# Reshaping a minibinder for Ubiquitin-related modifier 1

The target is Ubiquitin-related modifier 1.

Target sequence: MASDTLSLKIEFGGGLELLFSNIRSHKITLPHLVPIDNSMDGTSHVPSSSTPPSATDGDKPIKTKPADVTYLMHYLRDNLLKERAELFMENGTVRPGILVLINDTDWELEGEGEYELKDGDEIVFISTLHGG

Starting binder sequence: SFLEIKIASLRKVARRIKVRLEDHRNAIAESEEEGEEEAEDDRAYERNLKQVIRFLEEKIERREKELAQ

In silico complex, binder last:
Amino acid sequence: MASDTLSLKIEFGGGLELLFSNIRSHKITLPHLVPIDNSMDGTSHVPSSSTPPSATDGDKPIKTKPADVTYLMHYLRDNLLKERAELFMENGTVRPGILVLINDTDWELEGEGEYELKDGDEIVFISTLHGG
Amino acid sequence: SFLEIKIASLRKVARRIKVRLEDHRNAIAESEEEGEEEAEDDRAYERNLKQVIRFLEEKIERREKELAQ
Repeated sequence: MASDTLSLKIEFGGGLELLFSNIRSHKITLPHLVPIDNSMDGTSHVPSSSTPPSATDGDKPIKTKPADVTYLMHYLRDNLLKERAELFMENGTVRPGILVLINDTDWELEGEGEYELKDGDEIVFISTLHGG
Repeated sequence: SFLEIKIASLRKVARRIKVRLEDHRNAIAESEEEGEEEAEDDRAYERNLKQVIRFLEEKIERREKELAQ
């Protein structure tokens, strides 16, 4: 069992699959540990010119944490979504009206974006939004 | 059990969508009493909600079969 990566099954429904090349089911691989840098990699950097960050392991200045659903949502937005990201994500989470199931359980019961992903997890995103 | 919790969660989600569908249908009925015709995007939305309900019910059925084994 490789502890370095997670193999996930992602499904889209309710018309959301149109934003992802009209493909309902995706199998993706994520790293188990991801950078902690404000949880949205590449959005901003805090200058630390006068304060060296040495409070952790001195050989690894980059802090990491287990990948969670928030990381997954940004991954999907940045790597699989073709355009119109505002129809999938808003304010760092899924757009209101999009349902999220984690292994057939409403993500509200699992900690939502903070749910720690596990190898073999199935994540379903379903839009209930009124289309246009 | 684990399966029972999943089934209950799916049923709760499905119930929320059914309420949303009912609210939508009630709003349409009010508009029709005022003489307005239902727009195509309102019909498409109803179809979308029904598809979501069917999807969730299929997941529930699959888990119920697992529980019966």

Every structure and outcome here is a computed prediction, not a laboratory measurement.

## Lysine 6 to arginine

What happens when lysine 6, on the binder's first helix, becomes arginine? Predicted binding is much stronger. Lys6 hydrogen bonds to the target's Asn103 backbone, whereas Arg6 rests against Asn103 and Asp104 and forms salt bridges with Asp104 and Glu122. Both side chains are positive, but arginine's broad guanidinium group probably spans these acids better. This candidate becomes the reference, the best design so far, on which further replacements are made.

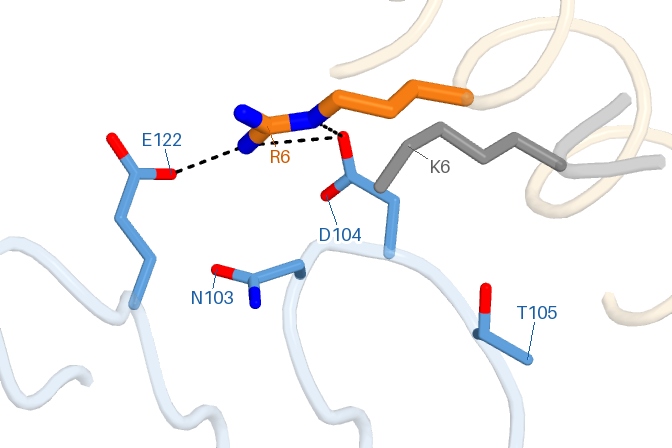
Lysine 6 to arginine near Asn103, Asp104 and Glu122, with the old side chain gray, the new one orange and target residues blue. The close-ups each come from a single predicted structure, whose polar contacts are dashed; the text follows the consensus of the predictions, so the two can differ.

## Serine 9 to arginine, tyrosine 45 to asparagine

How does the binder fare with serine 9 to arginine and, on its second helix, tyrosine 45 to asparagine? It scores level with the reference. Arg9 keeps serine's hydrogen bond and packing with the target's Thr105, while Asn45, like the tyrosine, only grazes Thr128 and His130. Neither replacement is kept.

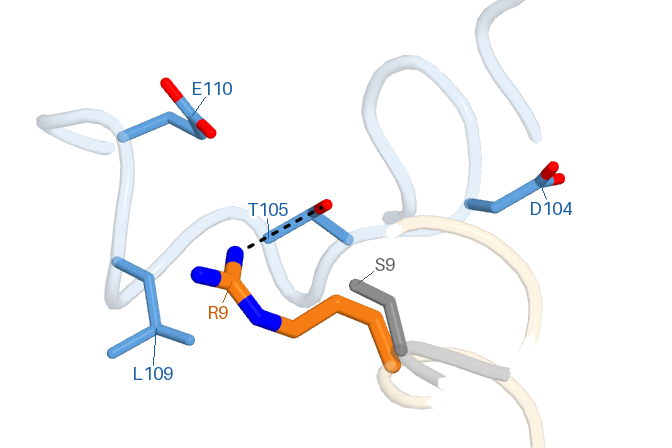
Serine 9 to arginine, with the target's Asp104, Thr105, Leu109 and Glu110.

## Arginine 6 to lysine, leucine 10 to phenylalanine

What comes of pairing arginine 6 to lysine with leucine 10 to phenylalanine? The candidate scores far below the reference. The binder shifts: Lys6 lies against the target's Thr105 without arginine's salt bridges, and Phe10 meets Leu101 and Thr105 where leucine touched Asp104. Losing arginine could explain much of the drop, so phenylalanine's share is unclear.

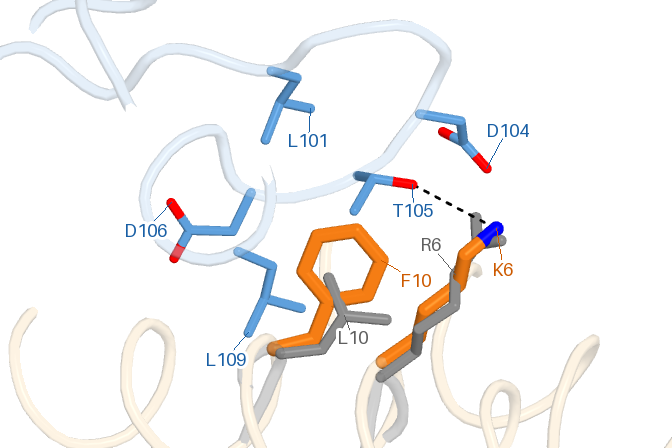
Arginine 6 to lysine and leucine 10 to phenylalanine near the target's Leu101, Asp104 and Thr105, with the old binder laid onto the new pose.

## Leucine 10 to alanine, aspartate 41 to methionine

And leucine 10 to alanine with aspartate 41 to methionine? Predicted binding is weaker. Ala10 still touches the target's Asp104 and adds a hydrogen bond between their backbones, while position 41 stays at the fringe of His130. Leucine's bulk may be missed, but the contacts do not clearly explain the decline.

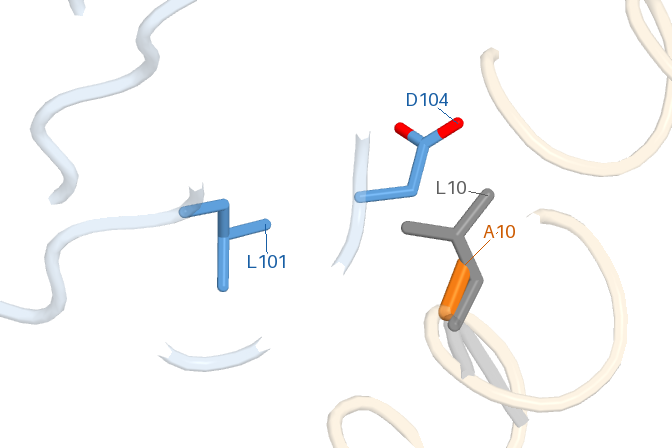
Leucine 10 to alanine beside the target's Leu101 and Asp104.

## Lysine 59 to glutamate

What does a charge reversal, lysine 59 to glutamate, do on the second helix? It scores below the reference. Lys59 forms a salt bridge with the target's Glu11 and leans on Val124, both in strands. Glu59 finds a new partner in Arg24 but puts negative charge next to Glu11. That repulsion and the lost lysine contacts likely outweigh the gain.

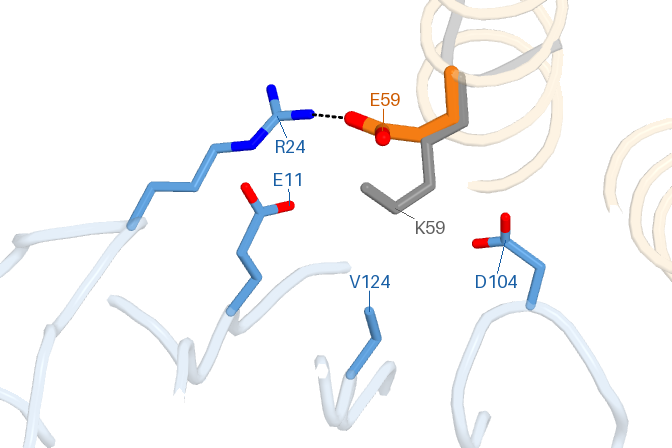
Lysine 59 to glutamate among the target's Glu11, Arg24 and Val124.

## Arginine 6 to lysine, serine 9 to glycine

Where does arginine 6 to lysine lead when combined with serine 9 to glycine? Predicted binding is much weaker. Lys6 touches the target's Asp104 but makes no salt bridge, and Gly9 gives up serine's hold on Thr105. Glycine also tends to destabilize helices, so both replacements may contribute.

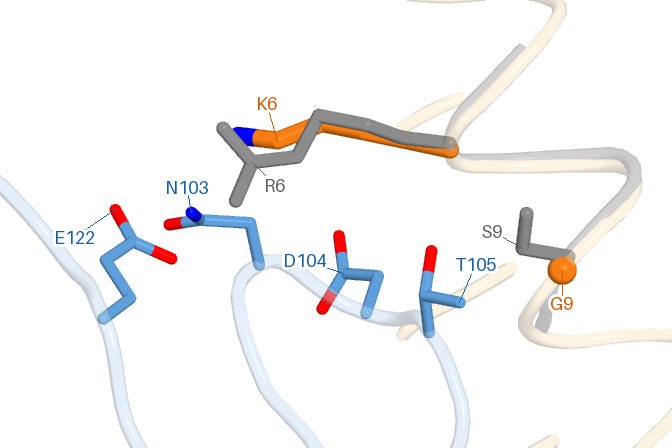
Arginine 6 to lysine and serine 9 to glycine near the target's Asp104, Thr105 and Glu122.

## Serine 9 to histidine, leucine 56 to tryptophan

What is the effect of serine 9 to histidine plus leucine 56 to tryptophan? The candidate falls far below the reference, and the prediction cannot place it reliably. In the reference, Ser9 bonds to the target's Thr105 and Leu56 lightly brushes Leu101 and Ile126. The new rings might crowd the interface, but without a trustworthy structure that is a guess.

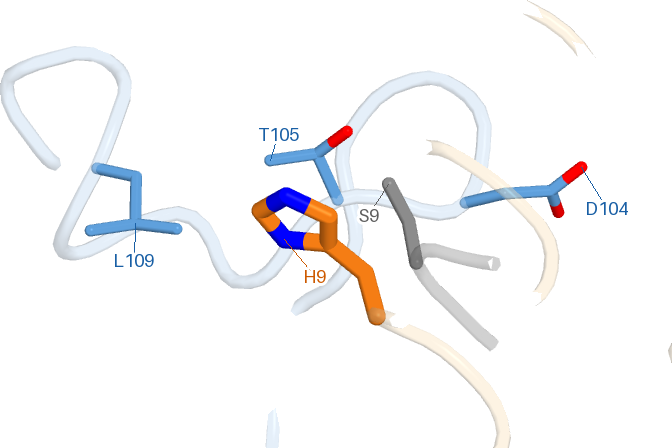
Serine 9 to histidine, with the target's Asp104, Thr105 and Leu109.

## Arginine 6 to histidine

How does arginine 6 to histidine compare? Predicted binding is weaker. His6 still sits against the target's Asn103 and Asp104, but a hydrogen bond to Asp104 replaces the salt bridges. Shorter and mostly neutral, histidine seems only a partial substitute, even with the binder's Lys59 now reaching the target's Glu122.

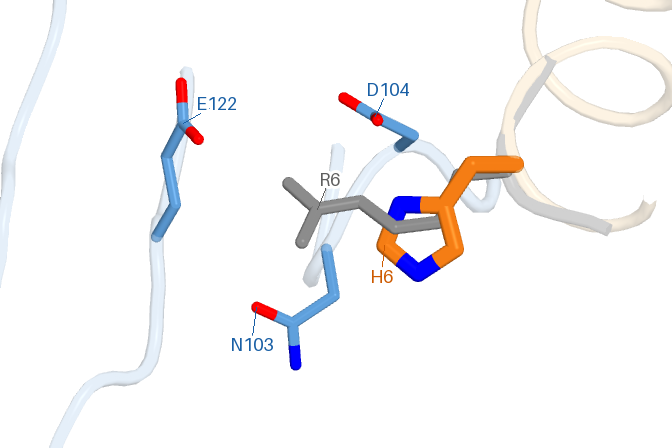
Arginine 6 to histidine beside the target's Asn103, Asp104 and Glu122.

## Asparagine 48 to tryptophan, lysine 59 to leucine

What about a more hydrophobic second helix, with asparagine 48 to tryptophan and lysine 59 to leucine? This scores below the reference. Trp48 preserves packing against the target's Leu129 and His130 but loses asparagine's hydrogen bonds to the backbone from Ser127 to Leu129. Leu59 cannot form the salt bridge with Glu11. Either lost polar interaction could be responsible.

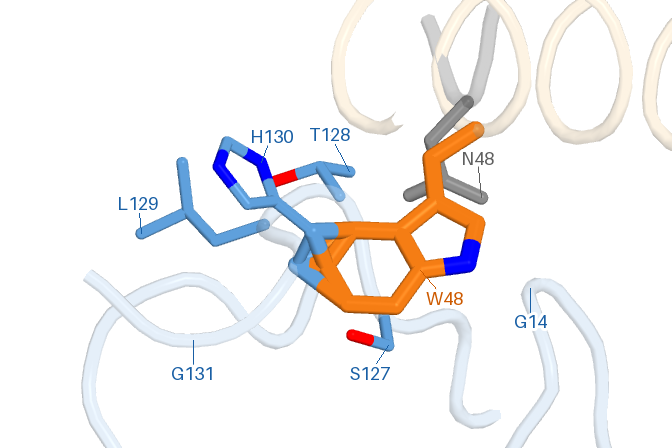
Asparagine 48 to tryptophan along the target's Ser127, Thr128, Leu129 and His130.

## Arginine 6 to phenylalanine

What follows from arginine 6 to phenylalanine? Predicted binding is far weaker. The ring touches the target's Asp104 but offers neither charge nor a hydrogen bond donor, which probably suits this acidic patch poorly. The binder's Ser9 and Val13 also lose their hydrogen bond to Thr105 and packing with Leu101 on the target, respectively.

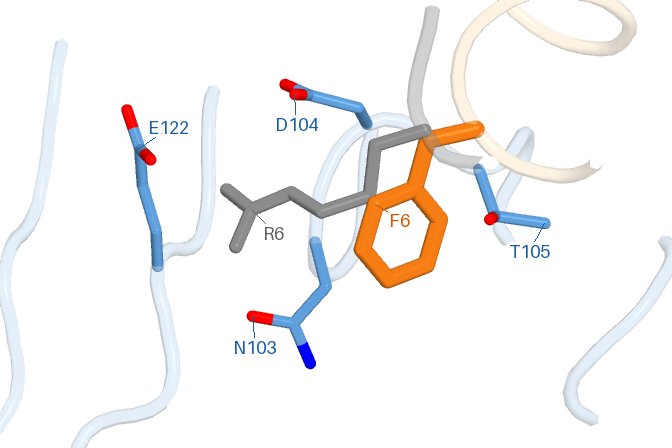
Arginine 6 to phenylalanine near the target's Asn103, Asp104 and Glu122.

## Phenylalanine 55 to glutamate, arginine 63 to leucine

How do phenylalanine 55 to glutamate and arginine 63 to leucine work together? They score well below the reference. Glu55 trades the ring's packing on the target's Glu11, Gly13, Val124 and Ile126 for a salt bridge with Arg24. Leu63 abandons arginine's salt bridges with Asp104 and Glu122, and the binder's Arg6 also lets go of Glu122. The weakened grip on those acids is a plausible cause, though this pair cannot separate the effects.

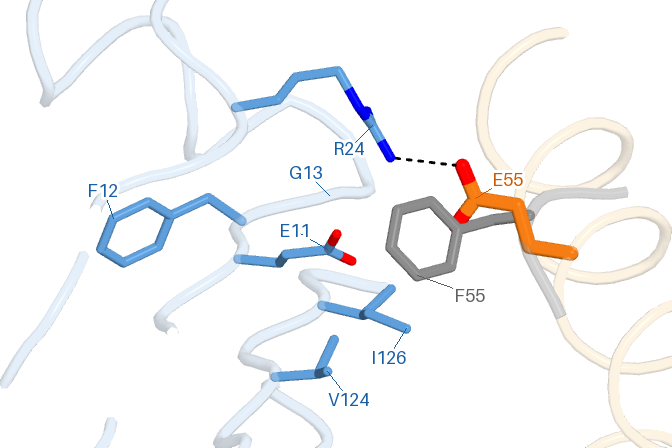
Phenylalanine 55 to glutamate, with the target's Glu11, Gly13, Arg24, Val124 and Ile126.

## Arginine 6 to glutamine, serine 9 to tyrosine

What does the first helix make of arginine 6 to glutamine with serine 9 to tyrosine? The candidate scores far below the reference, with no dependable binding arrangement. Neutral glutamine cannot reproduce arginine's salt bridges to the target's Asp104 and Glu122, but there are no reliable new contacts to confirm a cause.

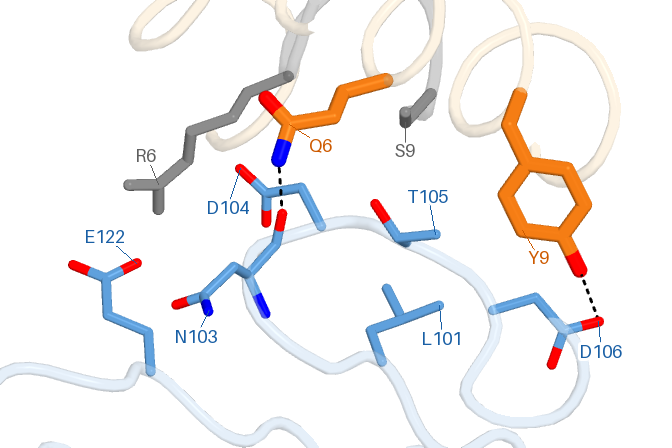
Arginine 6 to glutamine and serine 9 to tyrosine near the target's Asp104, Thr105 and Glu122.

## Asparagine 48 to histidine, phenylalanine 55 to glutamate

What happens with asparagine 48 to histidine alongside phenylalanine 55 to glutamate? Predicted binding is stronger, and both replacements enter the reference. His48 retains hydrogen bonds to the target's backbone at Ser127 and Leu129 and extends the packing to Gly14 and Thr128. Glu55 leaves Val124 and Ile126 but bonds to Gly14's backbone and pairs with Arg24, despite the like charge of nearby Glu17. Neither earns the credit alone, but Glu55 is evidently acceptable in this design, which retains the binder's Arg63.

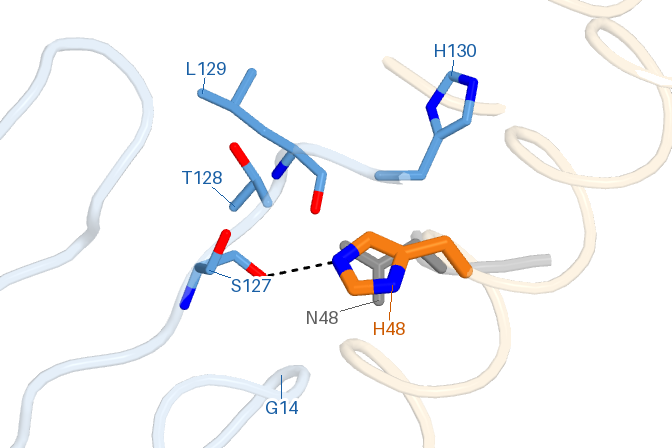
Asparagine 48 to histidine, with the target's Gly14 and Ser127 through His130.

## Histidine 48 to glutamine, glutamate 55 to phenylalanine

Where do histidine 48 to glutamine and glutamate 55 to phenylalanine leave the design? It scores below the new reference. Gln48 bonds to the target's backbone at Gly14 and Ser127 but lacks histidine's packing. Phe55 covers Arg24, Val124 and Ile126, giving up the salt bridge and backbone bond. Either loss might matter.

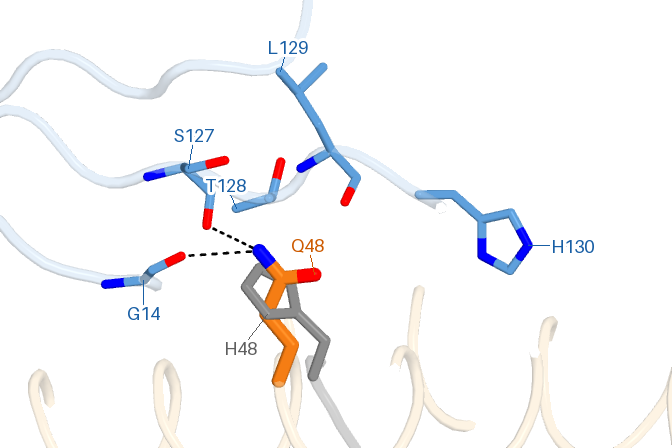
Histidine 48 to glutamine beside the target's Gly14, Ser127, Leu129 and His130.

## Glutamate 55 to tyrosine, arginine 62 to tyrosine

What is the result of glutamate 55 to tyrosine together with arginine 62 to tyrosine? Predicted binding is weaker. Tyr55 hydrogen bonds to the target's Glu11 and lies against Arg24, Val124 and Ile126, while Tyr62 loses arginine's faint touch on Glu11. Since position 62 is peripheral, the loss of glutamate's bonds to Arg24 and Gly14 is the likelier explanation.

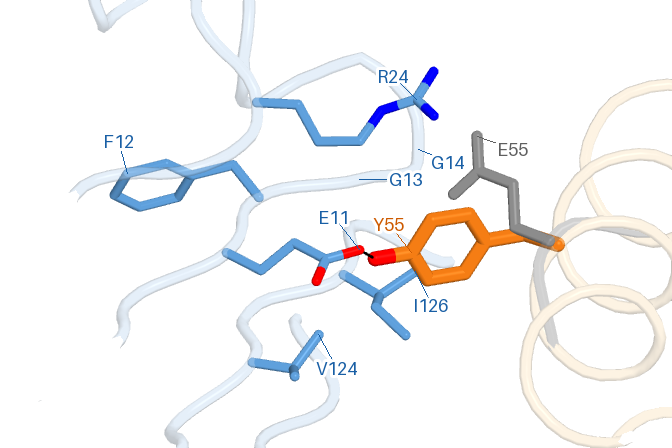
Glutamate 55 to tyrosine among the target's Glu11, Gly14, Arg24, Val124 and Ile126.

## Isoleucine 5 to arginine

Does isoleucine 5 to arginine change anything? Predicted binding is essentially unchanged, and the reference stands. Neither side chain makes lasting contact with the target, so the added charge apparently finds no partner, despite sitting next to the binder's Arg6.

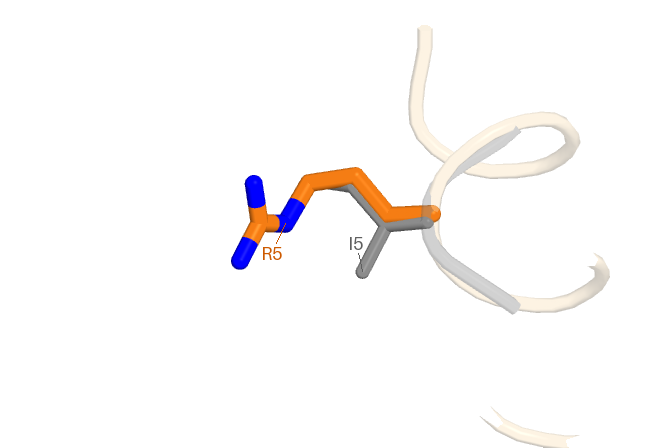
Isoleucine 5 to arginine, with no target residue close enough to be drawn.

## Arginine 6 to asparagine

How does the design respond to arginine 6 to asparagine? It scores far below the reference. Asn6 keeps contact with the target's Asp104 but loses Asn103 and the salt bridges. A short, neutral amide seems unable to do the work of a long, charged side chain here.

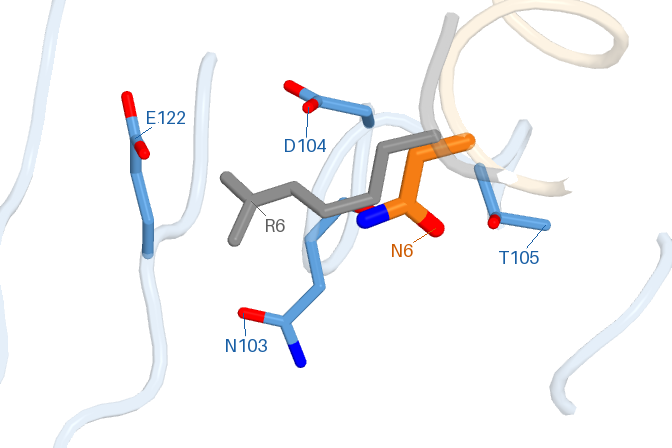
Arginine 6 to asparagine near the target's Asn103, Asp104 and Glu122.

## Tyrosine 45 to glutamine, arginine 62 to glutamate

What do tyrosine 45 to glutamine and arginine 62 to glutamate bring? Predicted binding is stronger, and both are carried forward. Tyr45 simply rests on the target's His130, whereas Gln45 packs against Leu129 and His130 and hydrogen bonds to the backbone of Thr128 and His130. Its flexible amide seems well matched to this loop. Glu62 has no persistent target contact, so glutamine is the likelier contributor, though it is not tested alone.

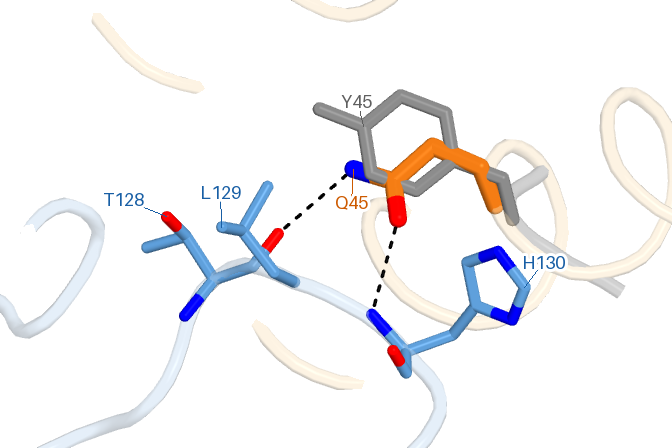
Tyrosine 45 to glutamine beside the target's Thr128, Leu129 and His130.

## Phenylalanine 2 to isoleucine, arginine 20 to glutamate

What about phenylalanine 2 to isoleucine with arginine 20 to glutamate? The candidate scores about even with the reference and is not adopted. Position 2 stays clear of the target. Glu20 loses arginine's hydrogen bond to the target's Thr128, while the binder's Asp41 gains one to the target's His130, perhaps offsetting it.

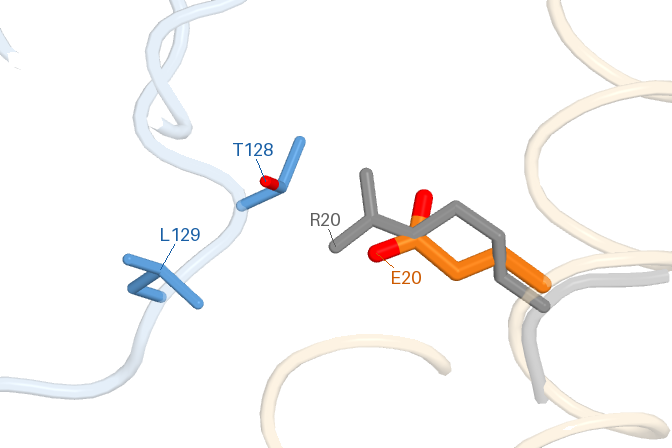
Arginine 20 to glutamate near the target's Thr128 and Leu129.

## The final design and what the target wants

The best design carries lysine 6 to arginine, tyrosine 45 to glutamine, asparagine 48 to histidine, phenylalanine 55 to glutamate and arginine 62 to glutamate. Its predicted binding is much stronger than the starting binder's, and its interface is modelled with confidence.

Final binder sequence: SFLEIRIASLRKVARRIKVRLEDHRNAIAESEEEGEEEAEDDRAQERHLKQVIRELEEKIEEREKELAQ

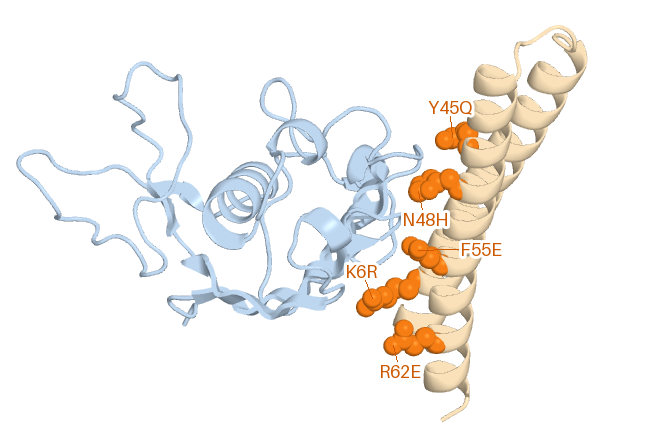
The final complex, with the target pale blue, the binder pale orange and side chains that differ from the start as orange spheres.

Above all, the predictions favor arginine at binder position 6, facing the target's Asp104 and Glu122. The binder's Arg63 engages the same acids, and its Lys59 supplies positive charge opposite the target's Glu11. Glutamate appears to suit binder position 55, where it meets the target's Arg24 and Gly14.

Along the target's Ser127 to His130, the predictions favor side chains that both pack and hydrogen bond to backbone, as the binder's Gln45 and His48 do. The evidence for positions 45, 48, 55 and 63 comes from paired replacements and is less certain. The binder's Ser9, Leu10, Val13 and Val52 add contacts with the target's Thr105, Asp104, Leu101 and Ile126, respectively.

The predictions argue against lysine or neutral residues at binder position 6 and against negative charge at 59. More tentatively, they discourage trading the polar contacts at 48, 55, 59 and 63 for hydrophobic bulk.